# Side-chain swaps in a minibinder against a nuclear transport factor 2 family protein

The target is a nuclear transport factor 2 family protein from Pseudomonadota. The site considered here consists of several β-strands and an adjoining loop.

Target sequence: MYRRSLLAPLLLALAFTLSACGKADPQAQLEAAVQKLQDNLEAKDTSAVIDQLDAGFQAQDGLDRDWARKTMTLMFLRYASVKVIAVTRKSSIDPTAPQSGLTQAQVLVTGAQGLIPERAEPYSVKLEWRYVSDDWKLTRLSWD

Starting sequence of the 63-residue minibinder: NLMKSKEELREIMEEMDASTEEELAGLEDEEEREELREEHAEFRRRFNEFVERVYAEAEAEQQ

Folding the sequences together gives this model.
Amino acid sequence: MYRRSLLAPLLLALAFTLSACGKADPQAQLEAAVQKLQDNLEAKDTSAVIDQLDAGFQAQDGLDRDWARKTMTLMFLRYASVKVIAVTRKSSIDPTAPQSGLTQAQVLVTGAQGLIPERAEPYSVKLEWRYVSDDWKLTRLSWD
Amino acid sequence: NLMKSKEELREIMEEMDASTEEELAGLEDEEEREELREEHAEFRRRFNEFVERVYAEAEAEQQ
């Protein structure tokens, strides 16, 4: 029956995806956490971004998790759209401390009220991560 | 190490061009349309300058 032949390719595709959905190595998990952070920022999903932050999260100059929440709330209210364009993005795990990760990226951040973009701002960003309970949490953010 | 190719960056700029064209089509005031065109041109220039700088820095690091 031809419908059986259509199901066979679909079932094979599912088998491939289940095999590919096996537990990823820590490096792949870190890269996925970085991509998830970028996606959550562009979705303007404040709670999802905050969920990726460690309880002790610190930005530069003593800014903290509460600052991040307030800043995102104001930024997301100001802009109808937010884009984070990472031209380069490099993540690594400390070989002497396998629960510590580092991301360095060259990003262009832009926001628009309505569809009129404001001035795009370039940043060199540094993200520090910690692996806790099968998840990477952001512990530090700095930028130039 | 992830570095967006120039083709991927061109596609991103094209998506933003399309978004700007859509907004222009919805604006009735010619002064507002001209203002958006100027803002988009400035954004395109800054985008390209940033990309060129990042690529130049990446080449320098390989040396």

All structures and binding effects below are computed estimates that await experimental confirmation. Every swap is in the binder, and each mutant is built from and compared with the best design so far, called the reference.

## 1. Positions 4 and 20

The first mutant swaps K to L at position 4, in the N-terminal loop, and T to A at position 20, in helix 1. The starting design cannot be placed reliably on the target, so the old contacts are unknown.

The pair is predicted to be beneficial and enters the reference. L4 rests against target A86 and V87, forming a backbone hydrogen bond with V87, while A20 meets target I116. Nonpolar side chains plausibly suit both patches, although neither swap is tested alone.

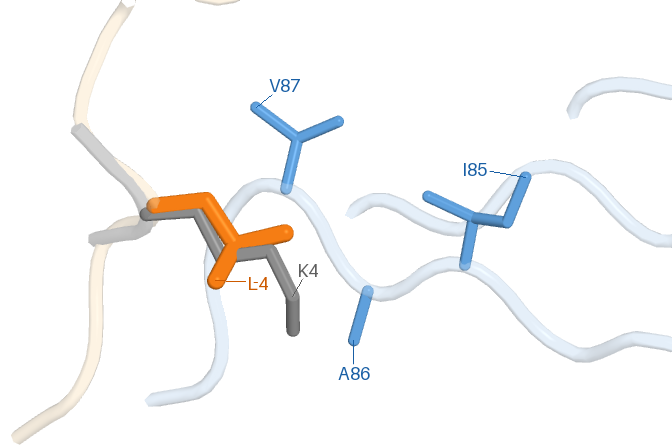
K to L at position 4 beside target I85, A86 and V87, with the old side chain gray, the new one orange and target residues blue. Only one of the repeated predictions is pictured each time, with dashes for its possible hydrogen bonds; some don't hold up in repeat predictions, and the text doesn't count them.

## 2. Positions 2, 50 and 53

The swaps are L to A at position 2, F to I at position 50 and R to Q at position 53. L2 contacts target R89 and bonds to its backbone. In helix 2, F50 covers target V87, Q106, V107, L108 and P122, and R53 grazes that proline.

This mutant is predicted to be strongly deleterious, with no dependable binding arrangement. Isoleucine may be too small to replace the broad aromatic ring.

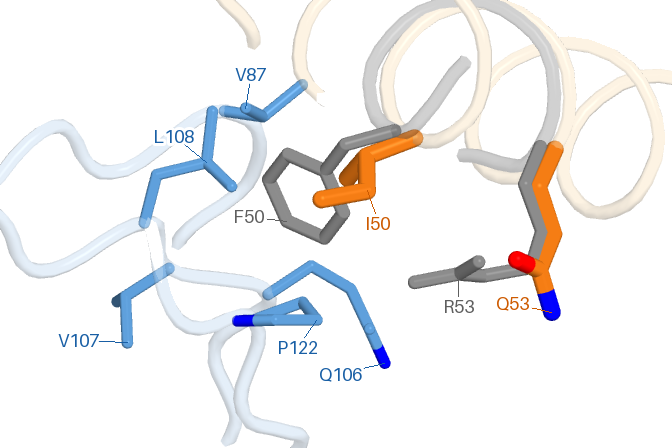
F to I at position 50 and R to Q at position 53, with target V87, Q106, V107, L108 and P122.

## 3. Positions 47 and 55

Helix 2 receives F to Y at position 47 and Y to T at position 55. F47 lies against target L108, whereas Y55 only brushes target V87.

The predicted effect is severely deleterious, and the binder's placement becomes uncertain. One possible cause is the cost of burying a hydroxyl group beside leucine.

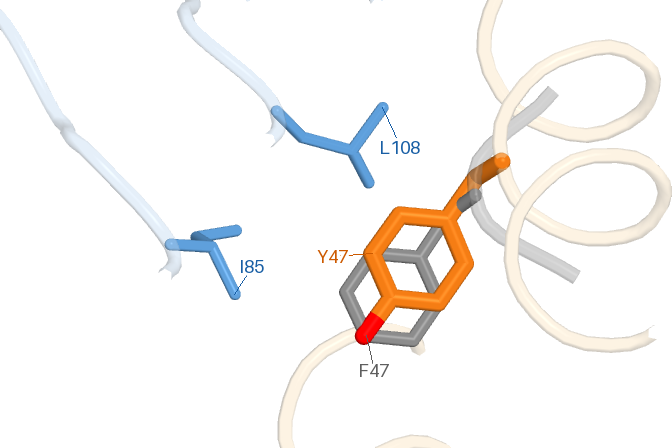
F to Y at position 47, near target I85 and L108.

## 4. Positions 1, 4 and 20

This mutant combines N to Q at position 1, L to P at position 4 and A to V at position 20. N1 touches target K90 and bonds to the backbone of target S91. L4 contacts target A86 and V87, and A20 target I116.

Together the swaps are predicted to be highly deleterious, leaving no well-defined complex. Proline lacks an amide hydrogen and restricts the backbone, so it may disrupt the pairing with target V87.

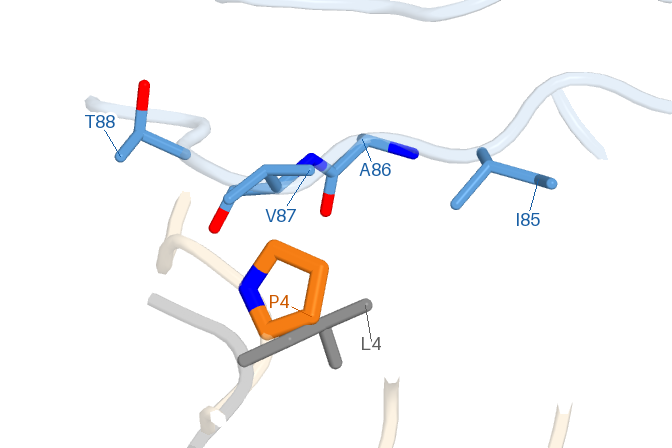
L to P at position 4, overlaid on the reference pose, with target I85, A86, V87 and T88.

## 5. Positions 22, 43 and 54

Here the swaps are E to D at position 22, F to L at position 43 and V to Y at position 54. E22 meets target L115, F43 spans target T110, P117 and A120, and V54 touches target V87 and Q106.

The prediction is strongly deleterious, and no reliable interface emerges. The shorter side chains might lose packing, or tyrosine might crowd the strands.

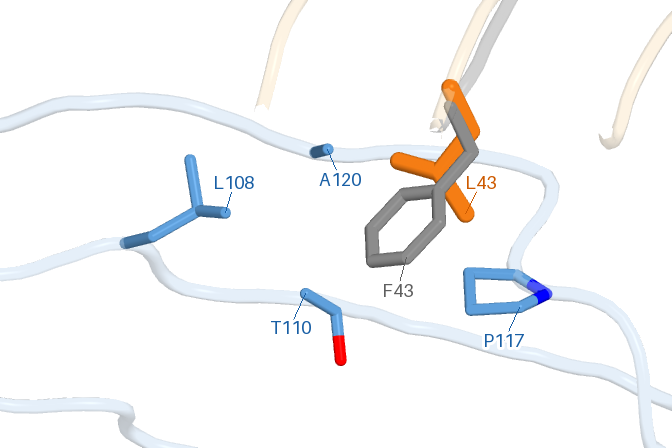
F to L at position 43, overlaid on the reference pose, with target L108, T110, P117 and A120.

## 6. Positions 19 and 50

S to Y at position 19 accompanies F to I at position 50. S19 skims target L115, while F50 covers the strands around target L108.

The pair is predicted to be very deleterious, with the binding geometry unresolved. A second loss with I50 strengthens the case for phenylalanine, though the bulky Y19 could also interfere.

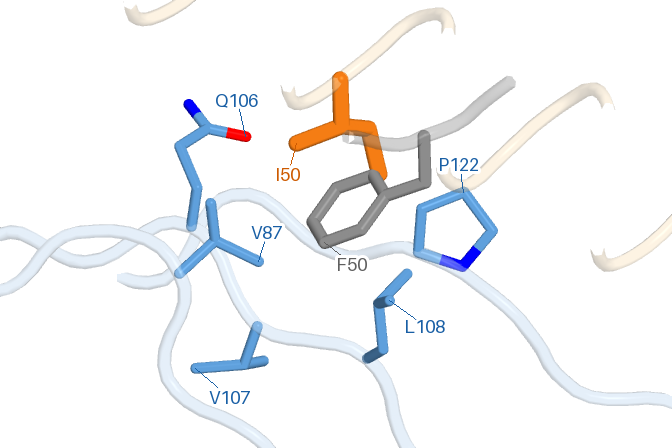
F to I at position 50, facing target V87, Q106, V107, L108 and P122.

## 7. Positions 9 and 43

The mutant carries L to F at position 9 and F to L at position 43. L9 leans on target V87, and F43 on target T110, P117 and A120.

A large deleterious effect is predicted, and the binder cannot be placed with confidence. Both mutants containing L43 fare poorly, suggesting that the ring matters there, but neither isolates it.

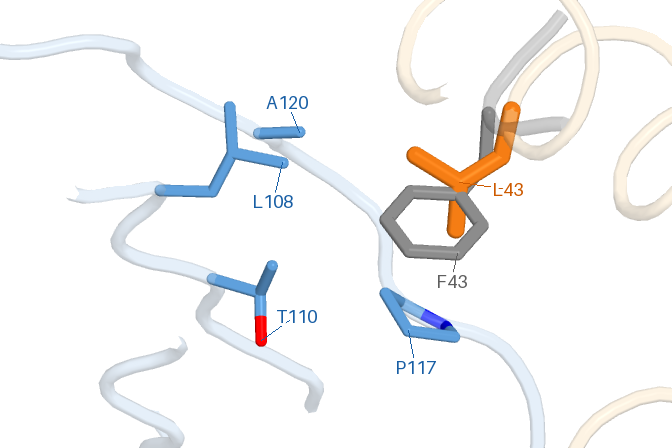
F to L at position 43, beside target L108, T110, P117 and A120.

## 8. Positions 2 and 39

The swaps are L to N at position 2 and E to R at position 39. L2 touches target R89 and bonds to its backbone. E39, in helix 2, sits against the similarly charged target E118.

The combination is predicted to be beneficial and becomes the reference. N2 preserves both interactions, while R39 forms a salt bridge with target E118 and touches target I116 and P117. Replacing repulsion with attraction is the likeliest explanation, although N2 may contribute.

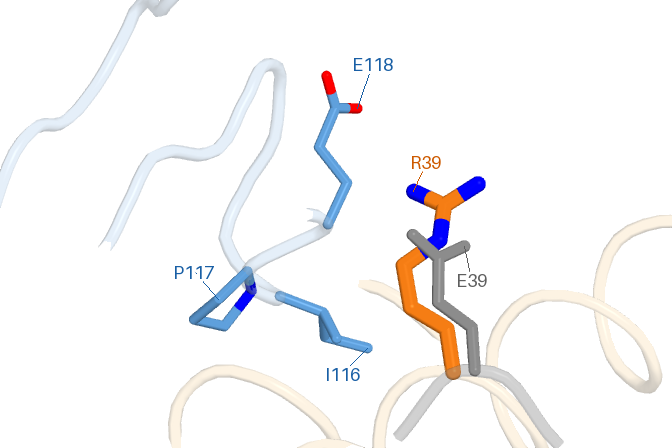
E to R at position 39, with target I116, P117 and E118.

## 9. Positions 15 and 20

Helix 1 takes E to D at position 15 and A to V at position 20. E15 has no persistent target contact, and A20 abuts target I116.

These swaps are predicted to be strongly deleterious and yield no trustworthy complex. Valine may crowd the target loop, and both new residues favor helices less than those they replace.

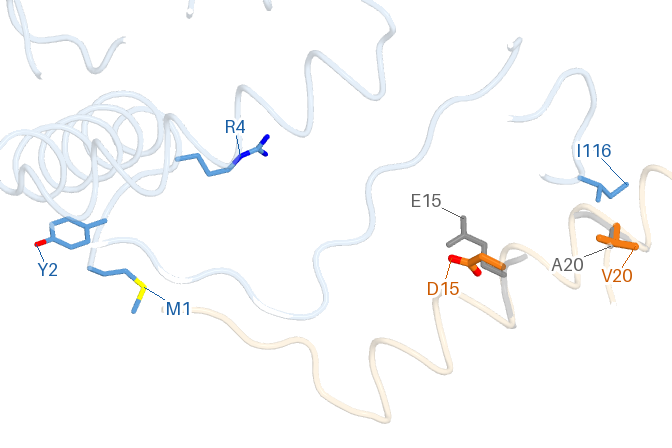
A to V at position 20 and E to D at position 15, with target M1, Y2, R4 and I116.

## 10. Positions 4 and 23

L to M at position 4 is paired with E to I at position 23. L4 lies along target A86 and V87. E23, in helix 1, touches target G114 and L115 and hydrogen-bonds to the backbone of target L115 and I116.

The predicted outcome is highly deleterious. M4 retains the leucine's contacts and adds target I85, but I23 keeps only the packing against target L115. Binder M16 and R39 also lose target P117, and H40 loses target I116. The missing hydrogen bonds probably loosen the hold on this loop.

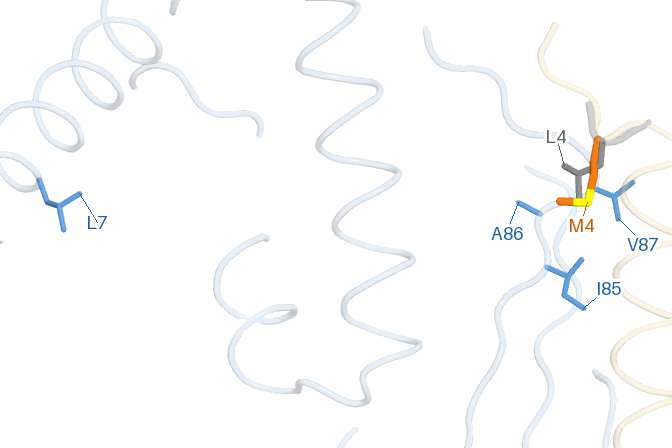
L to M at position 4, with target L7, I85, A86 and V87.

## 11. Positions 20 and 23

This mutant swaps A to G at position 20, next to target I116, and E to R at position 23, where glutamate bonds to the target loop's backbone.

It is predicted to be severely deleterious. G20 scarcely reaches target I116, R23 touches it without the hydrogen bonds, and R39 loses its packing against target I116, P117 and E118. Arginine presumably cannot replace a carboxylate as an acceptor for backbone amides.

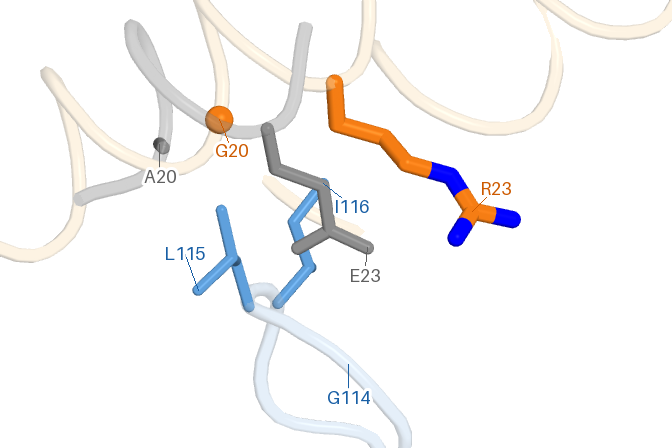
E to R at position 23 and A to G at position 20, with target G114, L115 and I116.

## 12. Positions 11, 22 and 23

Three glutamates change: E to Q at position 11, E to F at position 22 and E to K at position 23. E11 makes no lasting target contact, whereas E22 and E23 both engage target L115.

The effect is predicted to be strongly deleterious, with no settled binding mode. Lysine's side chain cannot accept hydrogen bonds either, consistent with a need for E23.

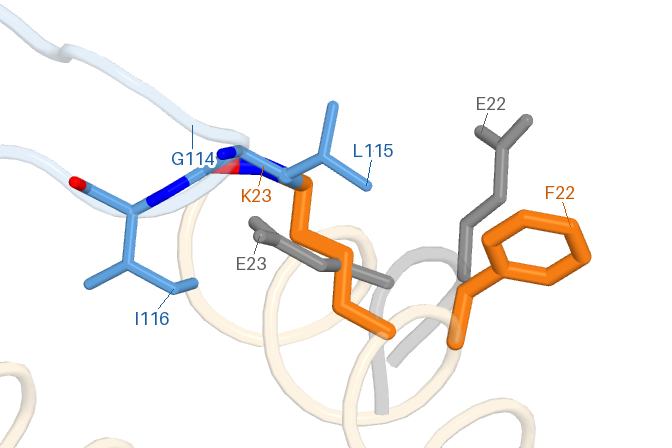
E to K at position 23 and E to F at position 22, with target G114, L115 and I116.

## 13. Positions 1, 4 and 15

The swaps are N to K at position 1, L to F at position 4 and E to V at position 15. N1 now grazes target R89, L4 contacts target A86 and V87, and E15 has no stable partner on the target.

Predicted to be highly deleterious, this mutant has no reliable placement. A rigid ring may fit the strand less well than leucine, though the other swaps cannot be excluded.

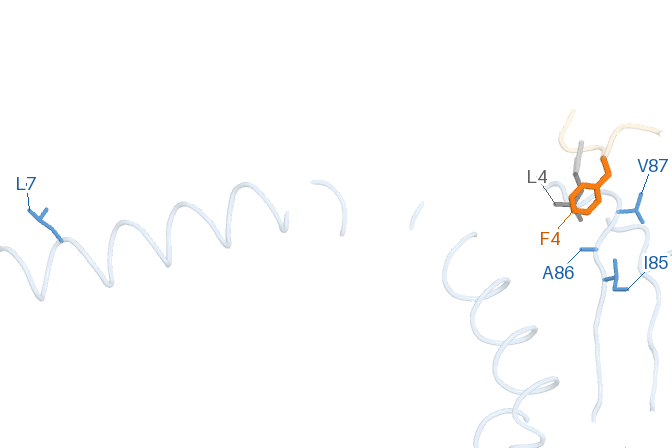
L to F at position 4, with target L7, I85, A86 and V87.

## 14. Positions 12 and 51

I to S at position 12 comes with V to I at position 51. I12, in helix 1, rests on target I85, and V51, in helix 2, just reaches target V87.

The pair is predicted to be deleterious. I51 packs against that valine, but S12 loses steady contact and M16 loses target P117. The hydrophobic packing given up apparently outweighs the gain.

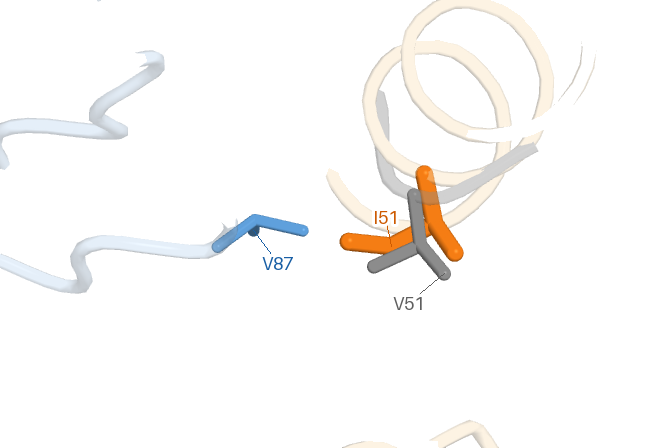
V to I at position 51, beside target V87.

## 15. Positions 23 and 50

The mutant combines E to L at position 23 with F to N at position 50. E23 bonds to the backbone of target L115 and I116, and F50 covers the patch around target L108.

A strongly deleterious effect is predicted, with no convincing complex. Losing either the polar anchor or the aromatic packing could account for it.

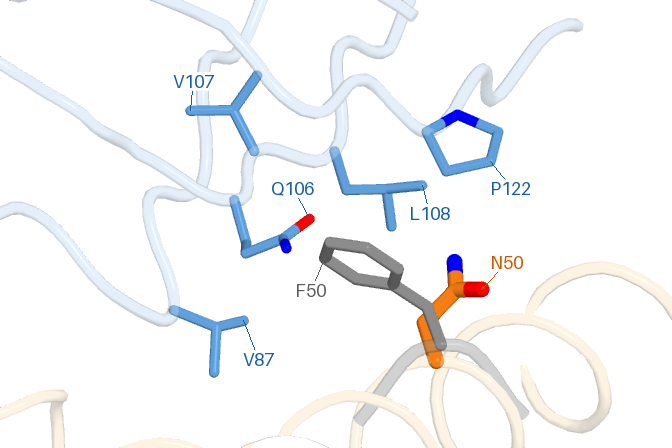
F to N at position 50, overlaid on the reference pose, with target V87, Q106, V107, L108 and P122.

## 16. Positions 12 and 24

Helix 1 receives I to Y at position 12 and L to I at position 24. I12 touches target I85, while L24 has no consistent target contact.

Together they are predicted to be beneficial, and both are carried forward. Y12 maintains the contact with target I85, and I24 reaches target I116, although F43 loses target T110 and F47 loses target I85. The gain may come from the broader ring, the added loop contact or both.

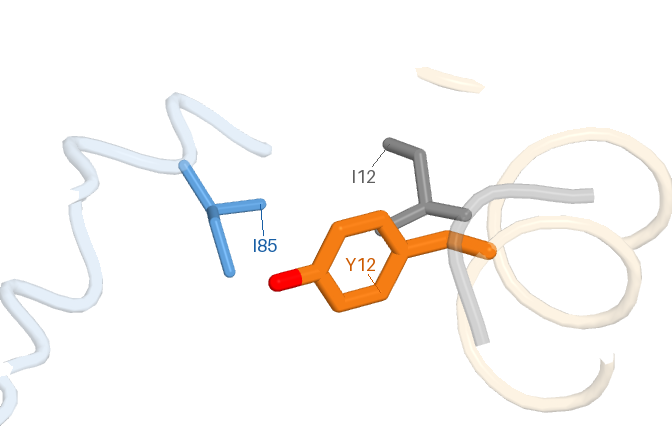
I to Y at position 12, beside target I85.

## 17. Positions 2, 19 and 54

The swaps are N to V at position 2, S to I at position 19 and V to T at position 54. N2 bonds to the backbone of target R89, S19 meets target L115, and V54 meets target V87 and Q106.

The mutant is predicted to be very deleterious. All those contacts survive and some others appear, so the local contacts explain little. However, E23 loses target G114 and its hydrogen bond to target I116, and H40 loses that isoleucine too. Perhaps the bulkier I19 displaces the loop.

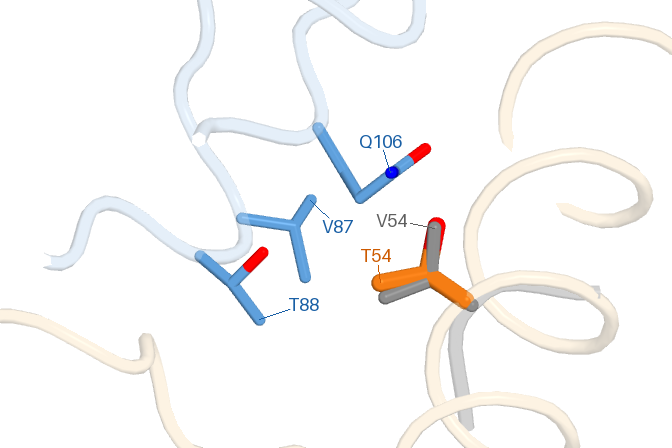
V to T at position 54, with target V87, T88 and Q106.

## 18. Positions 3 and 50

M to E at position 3 joins F to Y at position 50. M3 lies against target T88, and F50 against target V87, Q106, V107, L108 and P122.

The prediction is severely deleterious, and the interface is no longer well defined. Even an added hydroxyl may be unwelcome at position 50, though the new charge at position 3 is another candidate.

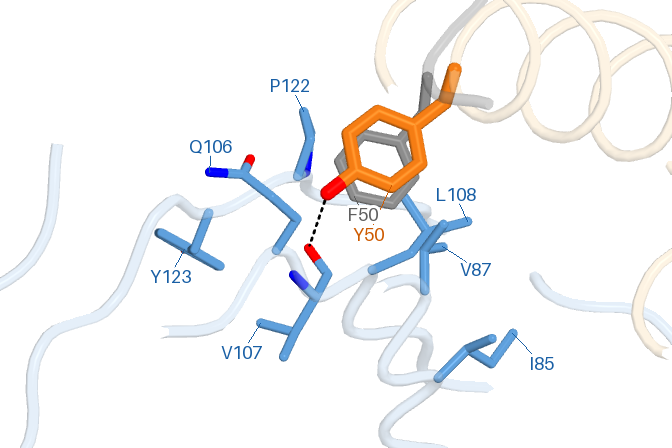
F to Y at position 50, among target I85, V87, Q106, V107, L108, P122 and Y123.

## 19. Positions 16, 19 and 36

This mutant carries M to F at position 16, S to G at position 19 and L to A at position 36. The old residues contact target P117, L115 and I116, respectively.

The set is predicted to be beneficial and becomes the reference. F16 spans target K83, I85 and P117, while G19 and A36 only brush the loop. F43 regains target T110, although E23 loses target G114 and R39 loses target I116 and P117. A ring bridging strand and loop plausibly outweighs these losses, but its effect is not isolated.

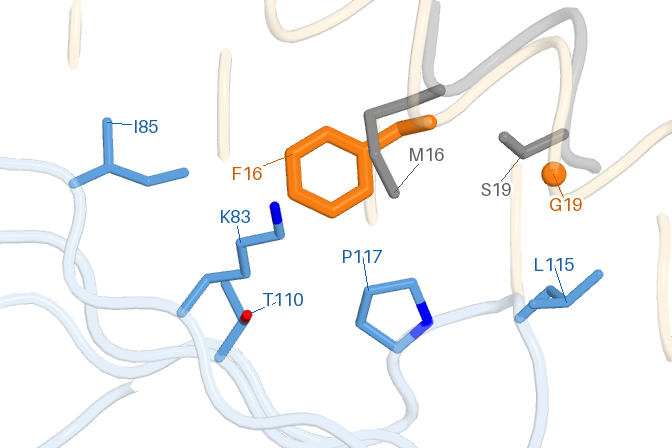
M to F at position 16 and S to G at position 19, with target K83, I85, T110, L115 and P117.

## The resulting design and the target's preferences

Mutant 19 is the best design overall, accumulating the swaps of mutants 1, 8, 16 and 19. It is predicted to bind far better than the start, through a confidently modelled interface.

Final sequence: NNMLSKEELREYMEEFDAGAEEEIAGLEDEEEREEARERHAEFRRRFNEFVERVYAEAEAEQQ

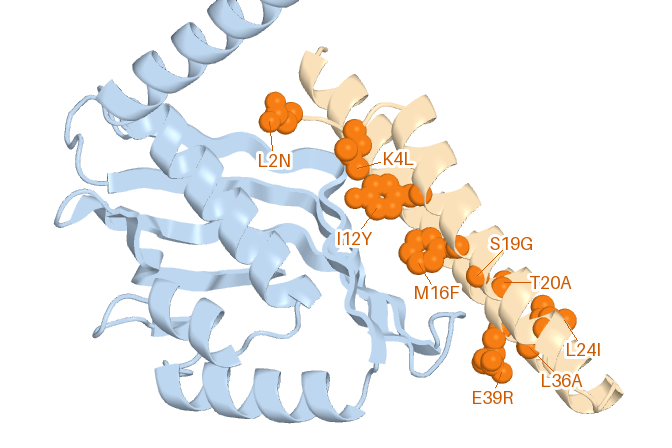
The final complex, with the target pale blue, the binder pale orange and side chains that differ from the start as orange spheres.

Because the swaps always come in groups, preferences at single positions remain inferences. Along the strands, the predictions favor backbone pairing of binder N2 and L4 with target R89 and V87, with leucine preferred at position 4. Nonpolar M3, L9 and V54 pack nearby. Aromatic binder residues Y12, F16, F43, F47 and F50 cover the surface around target I85, L108 and P117.

At target L115 and I116, the predictions favor a hydrogen-bond acceptor, binder E23, supported by packing from E22, I24 and H40 and by small residues at positions 19 and 20. Near target E118, they favor arginine over glutamate at binder position 39. They argue against replacing E23 with a hydrophobic or basic residue, enlarging positions 19 and 20, putting proline or phenylalanine at position 4, shrinking F43 or F50, and adding a hydroxyl to F47 or F50.